The site on this bacterial cysteine-rich small domain-containing protein poses a problem of mixed chemistry. Its helices and loops present aromatic and aliphatic side chains among backbone polar groups and basic residues, so a binder has to cover a greasy surface while compensating the polar groups it takes away from water. Here the binder is a 70-residue helical minibinder. All structures and outcomes below are computed predictions, not laboratory measurements.

Target sequence: MAAEEKTGLTMKPEESRYSFFQHKDCEFFPCHKTDRPEDFNCLFCYCPLYTLGSACGGNCSWLPDGTKDCSACLIPHGRKSYGYVVSKFGELAALAKKNR

Starting binder: QLNRFHEEKLKGLSEAQRASSYMSLVLIMYANGELPSREEIRRAFDEQLEKYPELADDLKHFVDKFRKYL

Predicted structure:
């Protein structure tokens, strides 16, 4: 129905079916500081956008040895993170072409 | 390297959550030029779909979204 699409109130069932998981048995859960642990998503334990560096749109910092530190970042750990990651696939492909 | 750190963090996860995390690792290797072809990426994804048939439709959705950028 056009009204539902215009408001954006729901995600498609296929796109949301595997978009959220919490591993509550993990000794580090939640492994990032969050005000809403009930919304903390463990589906991407490693961030799929790691290689984008500062262009990932997340909250990263850089350790003295040059390592990217994402411990304060919640971009891959929310209920909307699946859609966000998918939206960045073009940037991943561009980087892969550059690195060939 | 990233594979070794990823395996250590995956201890205790279900096989489905491990499959999703492997997809992240494949994308990291792809962007670094370590998996240089669309066929190698497709093969890595197909291996996960075969290994976790209970999630085949869900993981297929993720793979199909990425395929357009290969």
């Amino acid at each position: 129905m056009a009204a539902e699409e215009k408001t954006g109130l729901t995600m498609k069932p296929e796109e949301s079916r595997y978009s959220f998981f919490q591993h509550k048995d993990c000794e580090f859960f939640p492994c990032h500081k969050t005000d809403r642990p009930e919304d903390f998503n463990c589906l991407f334990c490693y961030c799929p956008l790691y290689t984008l560096g500062s262009a990932c749109g997340g909250n990263c910092s850089w350790l003295p040895d040059g390592t990217k530190d994402c411990s304060a970042c919640l971009i891959p750990h929310g209920r909307k993170s699946y859609g966000y990651v998918v939206s960045k696939f073009g940037e991943l492909a561009a980087l892969a072409k550059k690195n060939r | 390297q990233l594979n070794r750190f990823h395996e250590e963090k995956l201890k205790g996860l279900s096989e489905a959550q491990r499959a999703s995390s492997y997809m992240s690792l494949v994308l990291i290797m792809y962007a670094n030029g370590e998996l240089p072809s669309r066929e190698e990426i497709r093969r890595a994804f197909d291996e996960q779909l075969e290994k976790y048939p209970e999630l085949a439709d869900d993981l297929k959705h993720f793979v199909d979204k990425f395929r357009k950028y290969l």

Each variant makes one or two replacements in the best design so far, and they are carried forward only if it ranks higher.

## Variant 1: position 16

In binder helix 2, p.Ala16Gln replaces an alanine with no steady target contact. The ranking is essentially unchanged, so alanine stays. Glutamine reaches target Phe21 and Leu43, but apparently gains little by it.

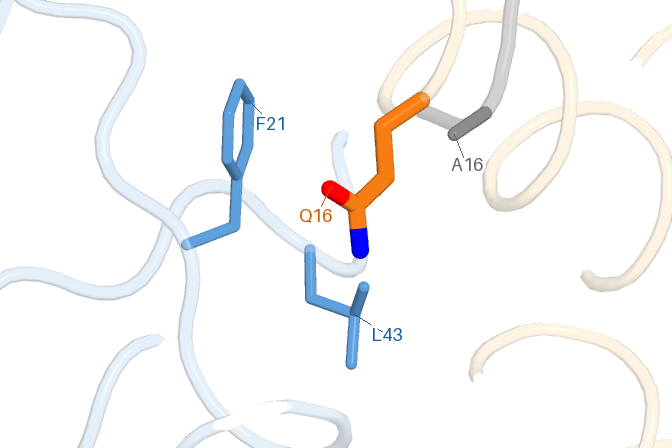
The p.Ala16Gln site, with the old side chain gray, the new one orange, and target Phe21 and Leu43 blue. The close-ups each come from a single predicted structure, whose polar contacts are dashed; only those that persist from model to model count as bonds in the text.

## Variant 2: positions 24 and 57

This variant combines p.Ser24Ile and p.Asp57Glu. Ser24 lies against target Tyr46 and Pro48 and hydrogen-bonds to the Tyr46 backbone, while Asp57 grazes target Arg17. The pair ranks far lower, and the binder cannot be placed reliably. Losing the serine hydroxyl may matter, but the two effects cannot be separated.

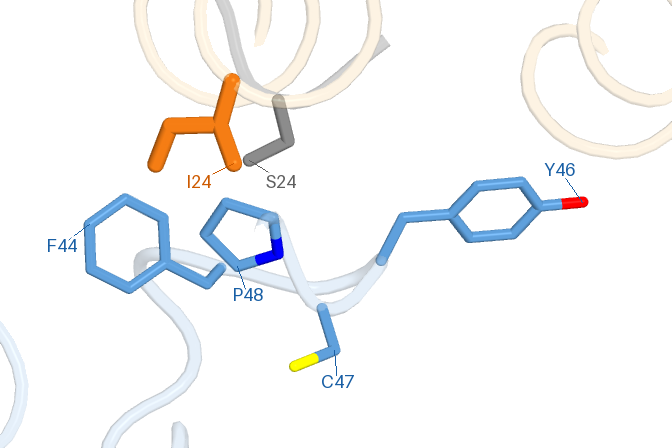
The p.Ser24Ile replacement, laid onto the earlier pose beside target Tyr46 and Pro48.

## Variant 3: position 33

With p.Gly33Gln, a loop residue that just brushes target Asn99 acquires a side chain. The predicted effect is strongly negative. No dependable pose remains to explain why, though the loop may need glycine's backbone freedom.

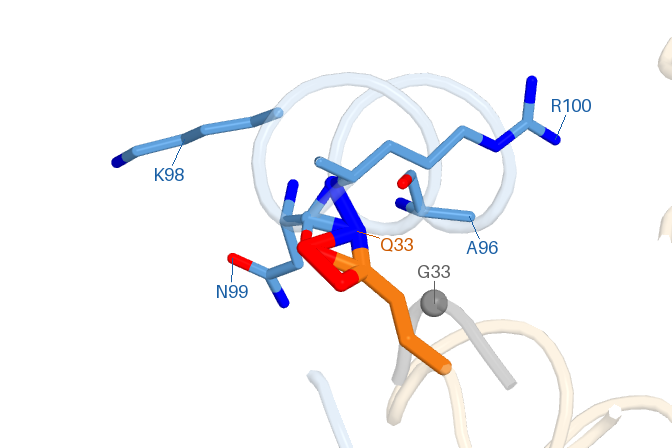
The p.Gly33Gln site near target Asn99 and Arg100.

## Variant 4: position 65

In binder helix 4, p.Lys65Glu reverses a charge resting against target Val86. The modelled interface improves, and Glu65 is kept. It touches both Val86 and Phe89 of the target, and the pose shifts, with binder Gln17 now hydrogen-bonding to target His23. The benefit may come from this reseating as much as from local contact.

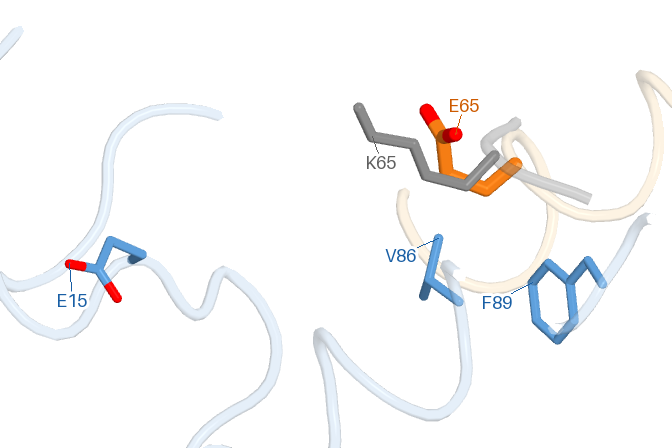
The p.Lys65Glu site with target Glu15, Val86 and Phe89.

## Variant 5: position 27

Next, p.Leu27Ile reshapes a side chain now only loosely touching target Pro48, Phe89 and Leu92. The variant ranks higher and becomes the best design so far. Isoleucine settles against target Leu92, suggesting that its branching fits this hydrophobic patch better.

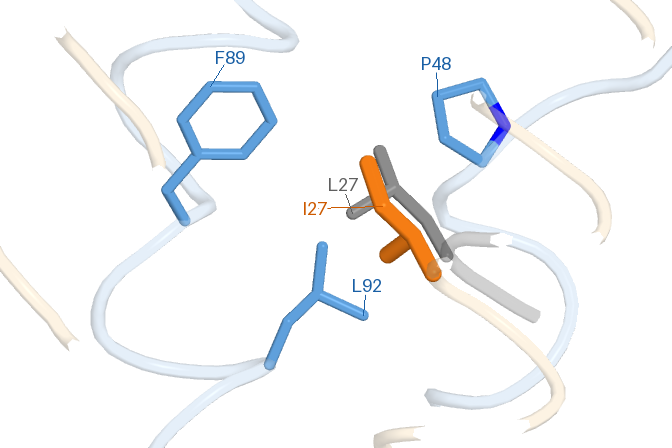
The p.Leu27Ile site among target Pro48, Phe89 and Leu92.

## Variant 6: position 30

The replacement p.Tyr30Glu removes a ring lying against target Ala96 and Arg100. This is expected to be a weaker binder. Glutamate hardly reaches Ala96 and forms no salt bridge with the arginine, while the pose shifts and hydrogen bonds to target His23 and Leu43 disappear. A complementary charge seems no substitute for the ring's packing.

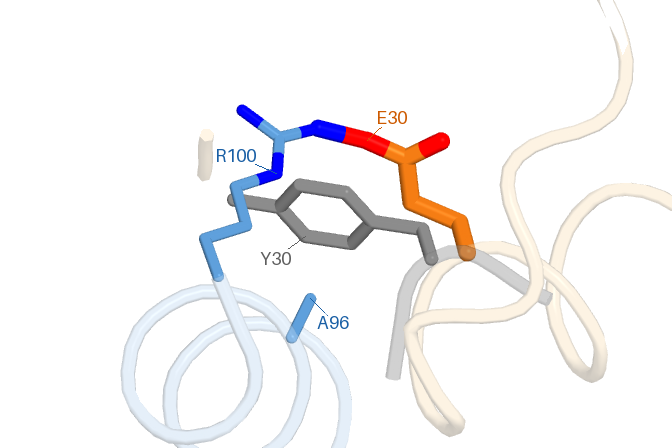
The p.Tyr30Glu site beside target Ala96 and Arg100.

## Variant 7: positions 14 and 16

Here p.Ser14Pro accompanies p.Ala16Gln. The loop serine contacts target Phe21, and the alanine now skims target Tyr18 and Leu43. The predicted effect is positive, and both are carried forward. Pro14 meets target Phe21 and His23, while Gln16 contacts target Phe21 and Leu43 and hydrogen-bonds to the target's Arg17 backbone. Proline may stiffen the loop, but Gln16 alone was neutral in a different background, so neither can take sole credit.

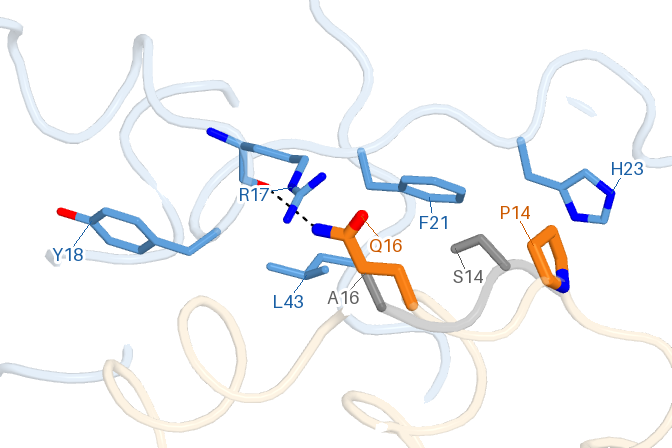
The p.Ser14Pro and p.Ala16Gln sites with target Arg17, Phe21, His23 and Leu43.

## Variant 8: position 24

In p.Ser24Val, the serine that hydrogen-bonds to the backbone of target Tyr46 becomes nonpolar. The modelled interface deteriorates. Valine touches target Phe44 as well as Tyr46 and Pro48, but cannot make that bond, and binder Ile28 loses target Pro48 and Tyr50. A small hydroxyl probably suits this spot better than a branched hydrocarbon.

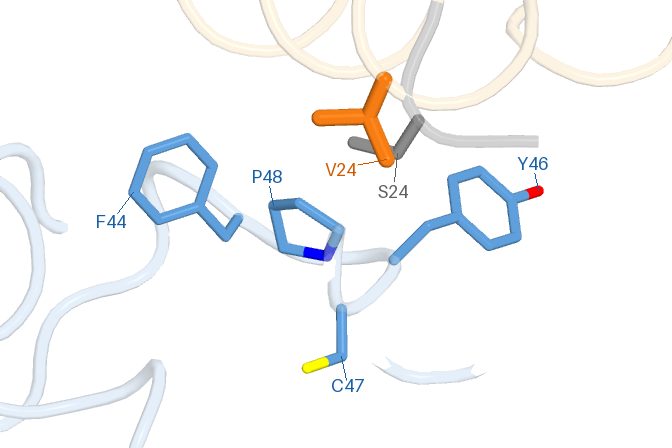
The p.Ser24Val site against target Phe44, Tyr46 and Pro48.

## Variant 9: position 30

With p.Tyr30Arg, a cation replaces the tyrosine, which contacts target Ala96 and now hydrogen-bonds to target Arg100. The variant ranks far worse. Arginine keeps the Ala96 contact but brings its charge close to Arg100, probably adding repulsion to the loss of the ring and its hydrogen bond.

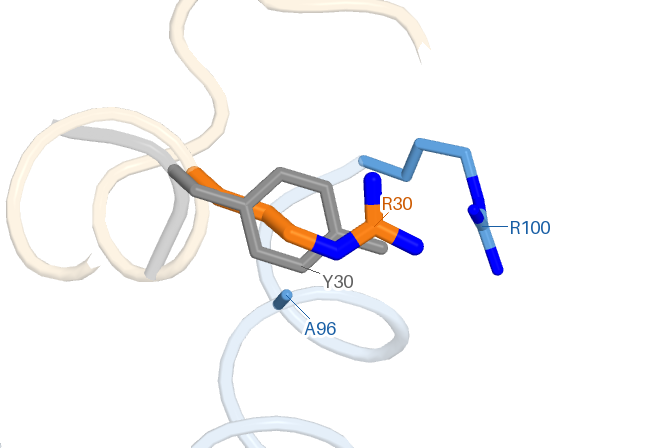
The p.Tyr30Arg site beside target Ala96 and Arg100.

## Variant 10: position 13

The loop replacement p.Leu13Met changes a residue in marginal contact with target His23 and Cys45. The result is expected to be a stronger binder, and Met13 is retained. It rests on target Cys45, perhaps because a flexible, unbranched chain reaches where leucine cannot.

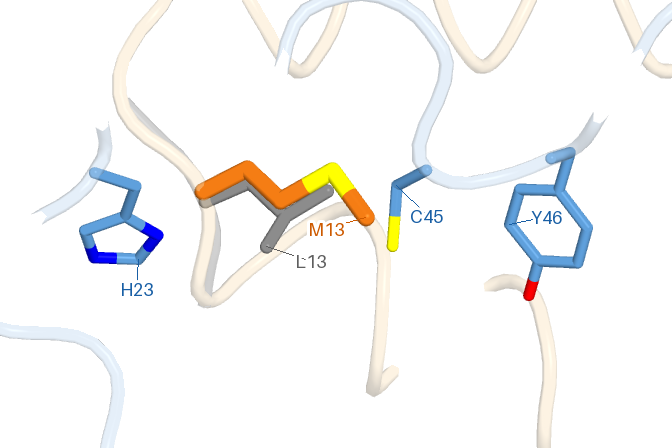
The p.Leu13Met site near target His23, Cys45 and Tyr46.

## Variant 11: position 58

In helix 4, p.Asp58Ser shortens a residue that lies against target Arg17 and Tyr18 and forms a salt bridge with that arginine. The variant ranks lower. Serine keeps the Tyr18 contact and hydrogen-bonds to the Arg17 backbone, which apparently does not repay the lost charge pair.

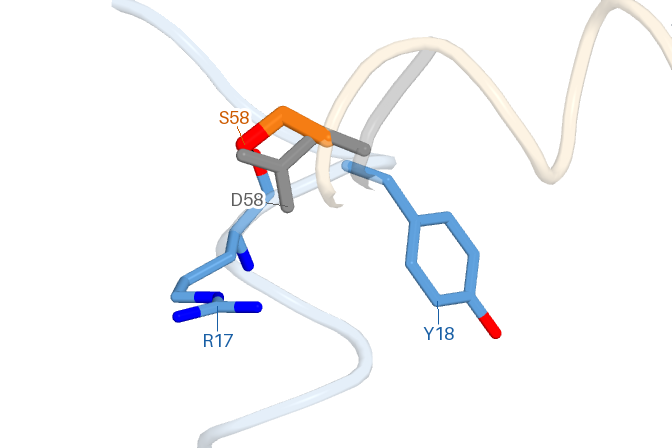
The p.Asp58Ser site with target Arg17 and Tyr18.

## Variant 12: position 61

One turn along, p.His61Glu replaces a ring resting on target Tyr18. The predicted effect is negative. Glutamate trades that contact for a salt bridge with target Lys12, and binder helix 2 loses contacts with target Tyr50 and Thr51. The ion pair seems worth less than the packing given up.

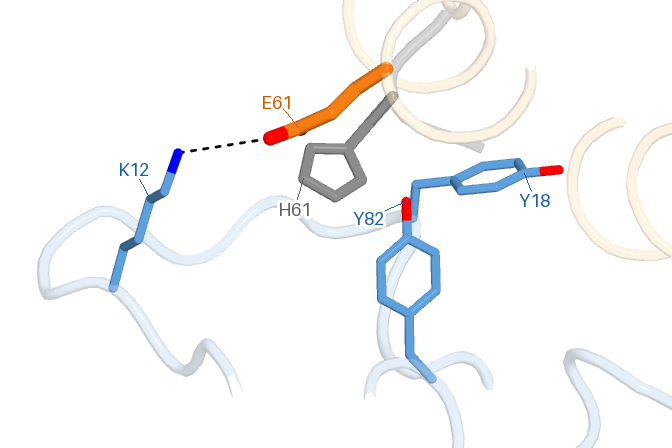
The p.His61Glu site with target Lys12, Tyr18 and Tyr82.

## Variant 13: position 10

In helix 1, p.Leu10Phe enlarges a residue that scarcely reaches target Tyr46. This design ranks worse. Phenylalanine does pack against the tyrosine, but binder His6 loses its hydrogen bond to it, so the new ring may disturb a better arrangement.

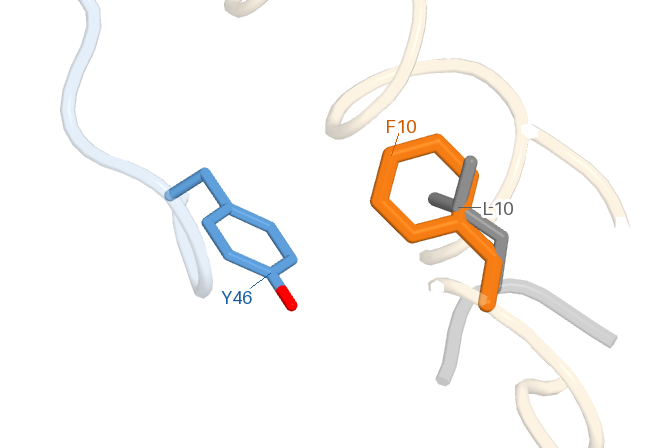
The p.Leu10Phe site beside target Tyr46.

## Variant 14: position 58

With p.Asp58Trp, an indole replaces the carboxylate that pairs with target Arg17 beside target Tyr18. The modelled interface deteriorates sharply. Tryptophan contacts target Tyr18, Leu43 and Tyr82 and hydrogen-bonds to the Tyr18 backbone, but the salt bridge goes, as does binder Gln16's bond to the Arg17 backbone. As with serine, the missing charge probably matters, and bulk may compound it.

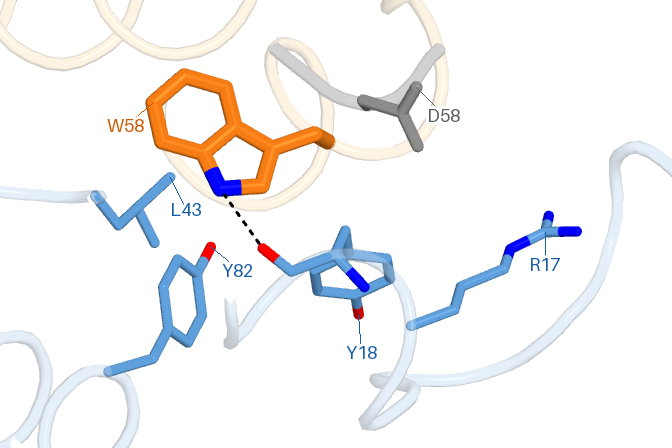
The p.Asp58Trp site among target Arg17, Tyr18, Leu43 and Tyr82.

## Variant 15: positions 21 and 62

This variant pairs p.Ser21His with p.Phe62Leu. Ser21 touches target Tyr46, and Phe62 sits among target Phe44, Tyr82 and Phe89. Together they rank far lower. Both new residues keep those partners, but target Tyr46 loses its hydrogen bond with binder His6 and its packing with binder Ser24. Crowding by histidine, poorer filling by leucine, or both could be responsible.

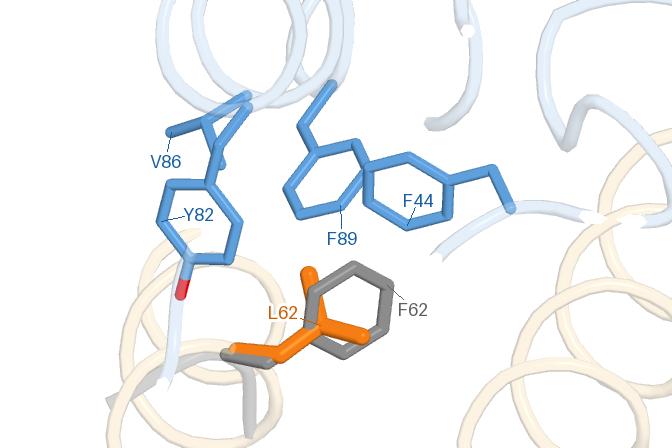
The p.Phe62Leu site among target Phe44, Tyr82 and Phe89.

## Variant 16: position 28

The replacement p.Ile28Asp puts a charge where isoleucine covers target Pro48, Tyr50 and Thr51. A much weaker binder is expected. Aspartate keeps only Thr51, hydrogen-bonding to its backbone, and binder His6 and Ser24 lose their bonds to target Tyr46. Stripping water from a carboxylate on this largely nonpolar patch is probably costly.

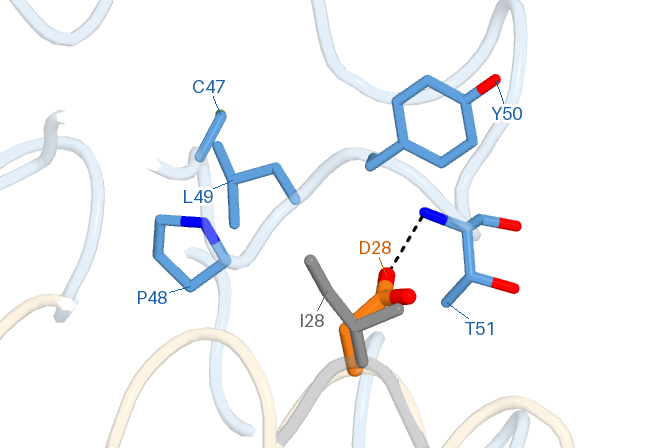
The p.Ile28Asp site against target Pro48, Tyr50 and Thr51.

## Variant 17: position 31

In p.Ala31Leu, the outgoing alanine touches target Thr51 and bonds through its backbone to target Asn99. The predicted effect is large and negative. Leucine adds target Leu92, Leu95 and Ala96, yet binder Ile27 loses target Phe89 and binder Ile28 loses target Pro48. The larger side chain may wedge the helix away.

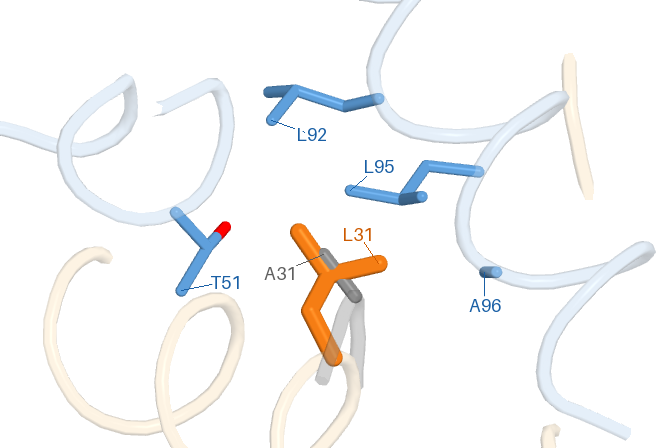
The p.Ala31Leu site among target Thr51, Leu92, Leu95 and Ala96.

## Variant 18: position 69

Near the binder's C-terminus, p.Tyr69Glu replaces a ring spanning target Phe89, Gly90 and Ala93. The variant ranks lower. Glutamate keeps the first two contacts but loses Ala93, and presumably covers this nonpolar stretch less well.

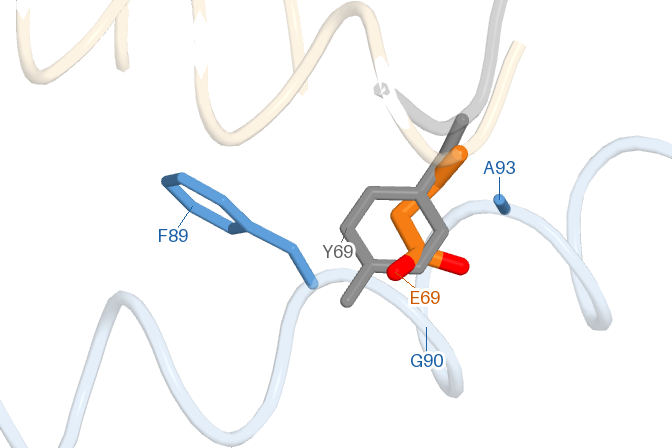
The p.Tyr69Glu site over target Phe89, Gly90 and Ala93.

## What this target wants

The best design overall is variant 10, which carries p.Leu13Met, p.Ser14Pro, p.Ala16Gln, p.Leu27Ile and p.Lys65Glu. It ranks far higher than the start, and its interface is predicted with confidence.

Final binder: QLNRFHEEKLKGMPEQQRASSYMSLVIIMYANGELPSREEIRRAFDEQLEKYPELADDLKHFVDEFRKYL

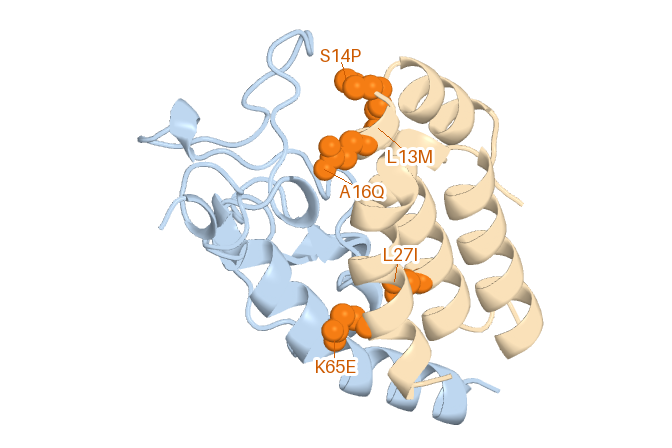
The final complex, with the target pale blue, the binder pale orange, and side chains that differ from the start as orange spheres.

Binder helices 2 and 4 carry most of the interface. Along helix 2, the predictions favor a small hydroxyl at 24 to bond with the target's Tyr46 backbone, isoleucines at 27 and 28 around target Pro48, tyrosine at 30 beside target Arg100, and a small residue at 31. At the start of that helix and in the preceding loop, they favor Met13 against target Cys45, and Pro14 together with Gln16 around target Phe21.

Along helix 4, they favor aspartate at 58 to pair with target Arg17, histidine at 61 on target Tyr18, glutamate over lysine at 65, and tyrosine at 69. Binder Phe62 and Phe66 also meet target Phe89, though neither was varied alone.

The predictions disfavor charges at 28 and 30, glutamate in place of the rings at 61 and 69, extra bulk at 10, 31 and 58, and glutamine in place of Gly33. Above all, they favor new contacts that preserve the existing packing and hydrogen bonds, since several side chains here touch more of the target and still rank lower.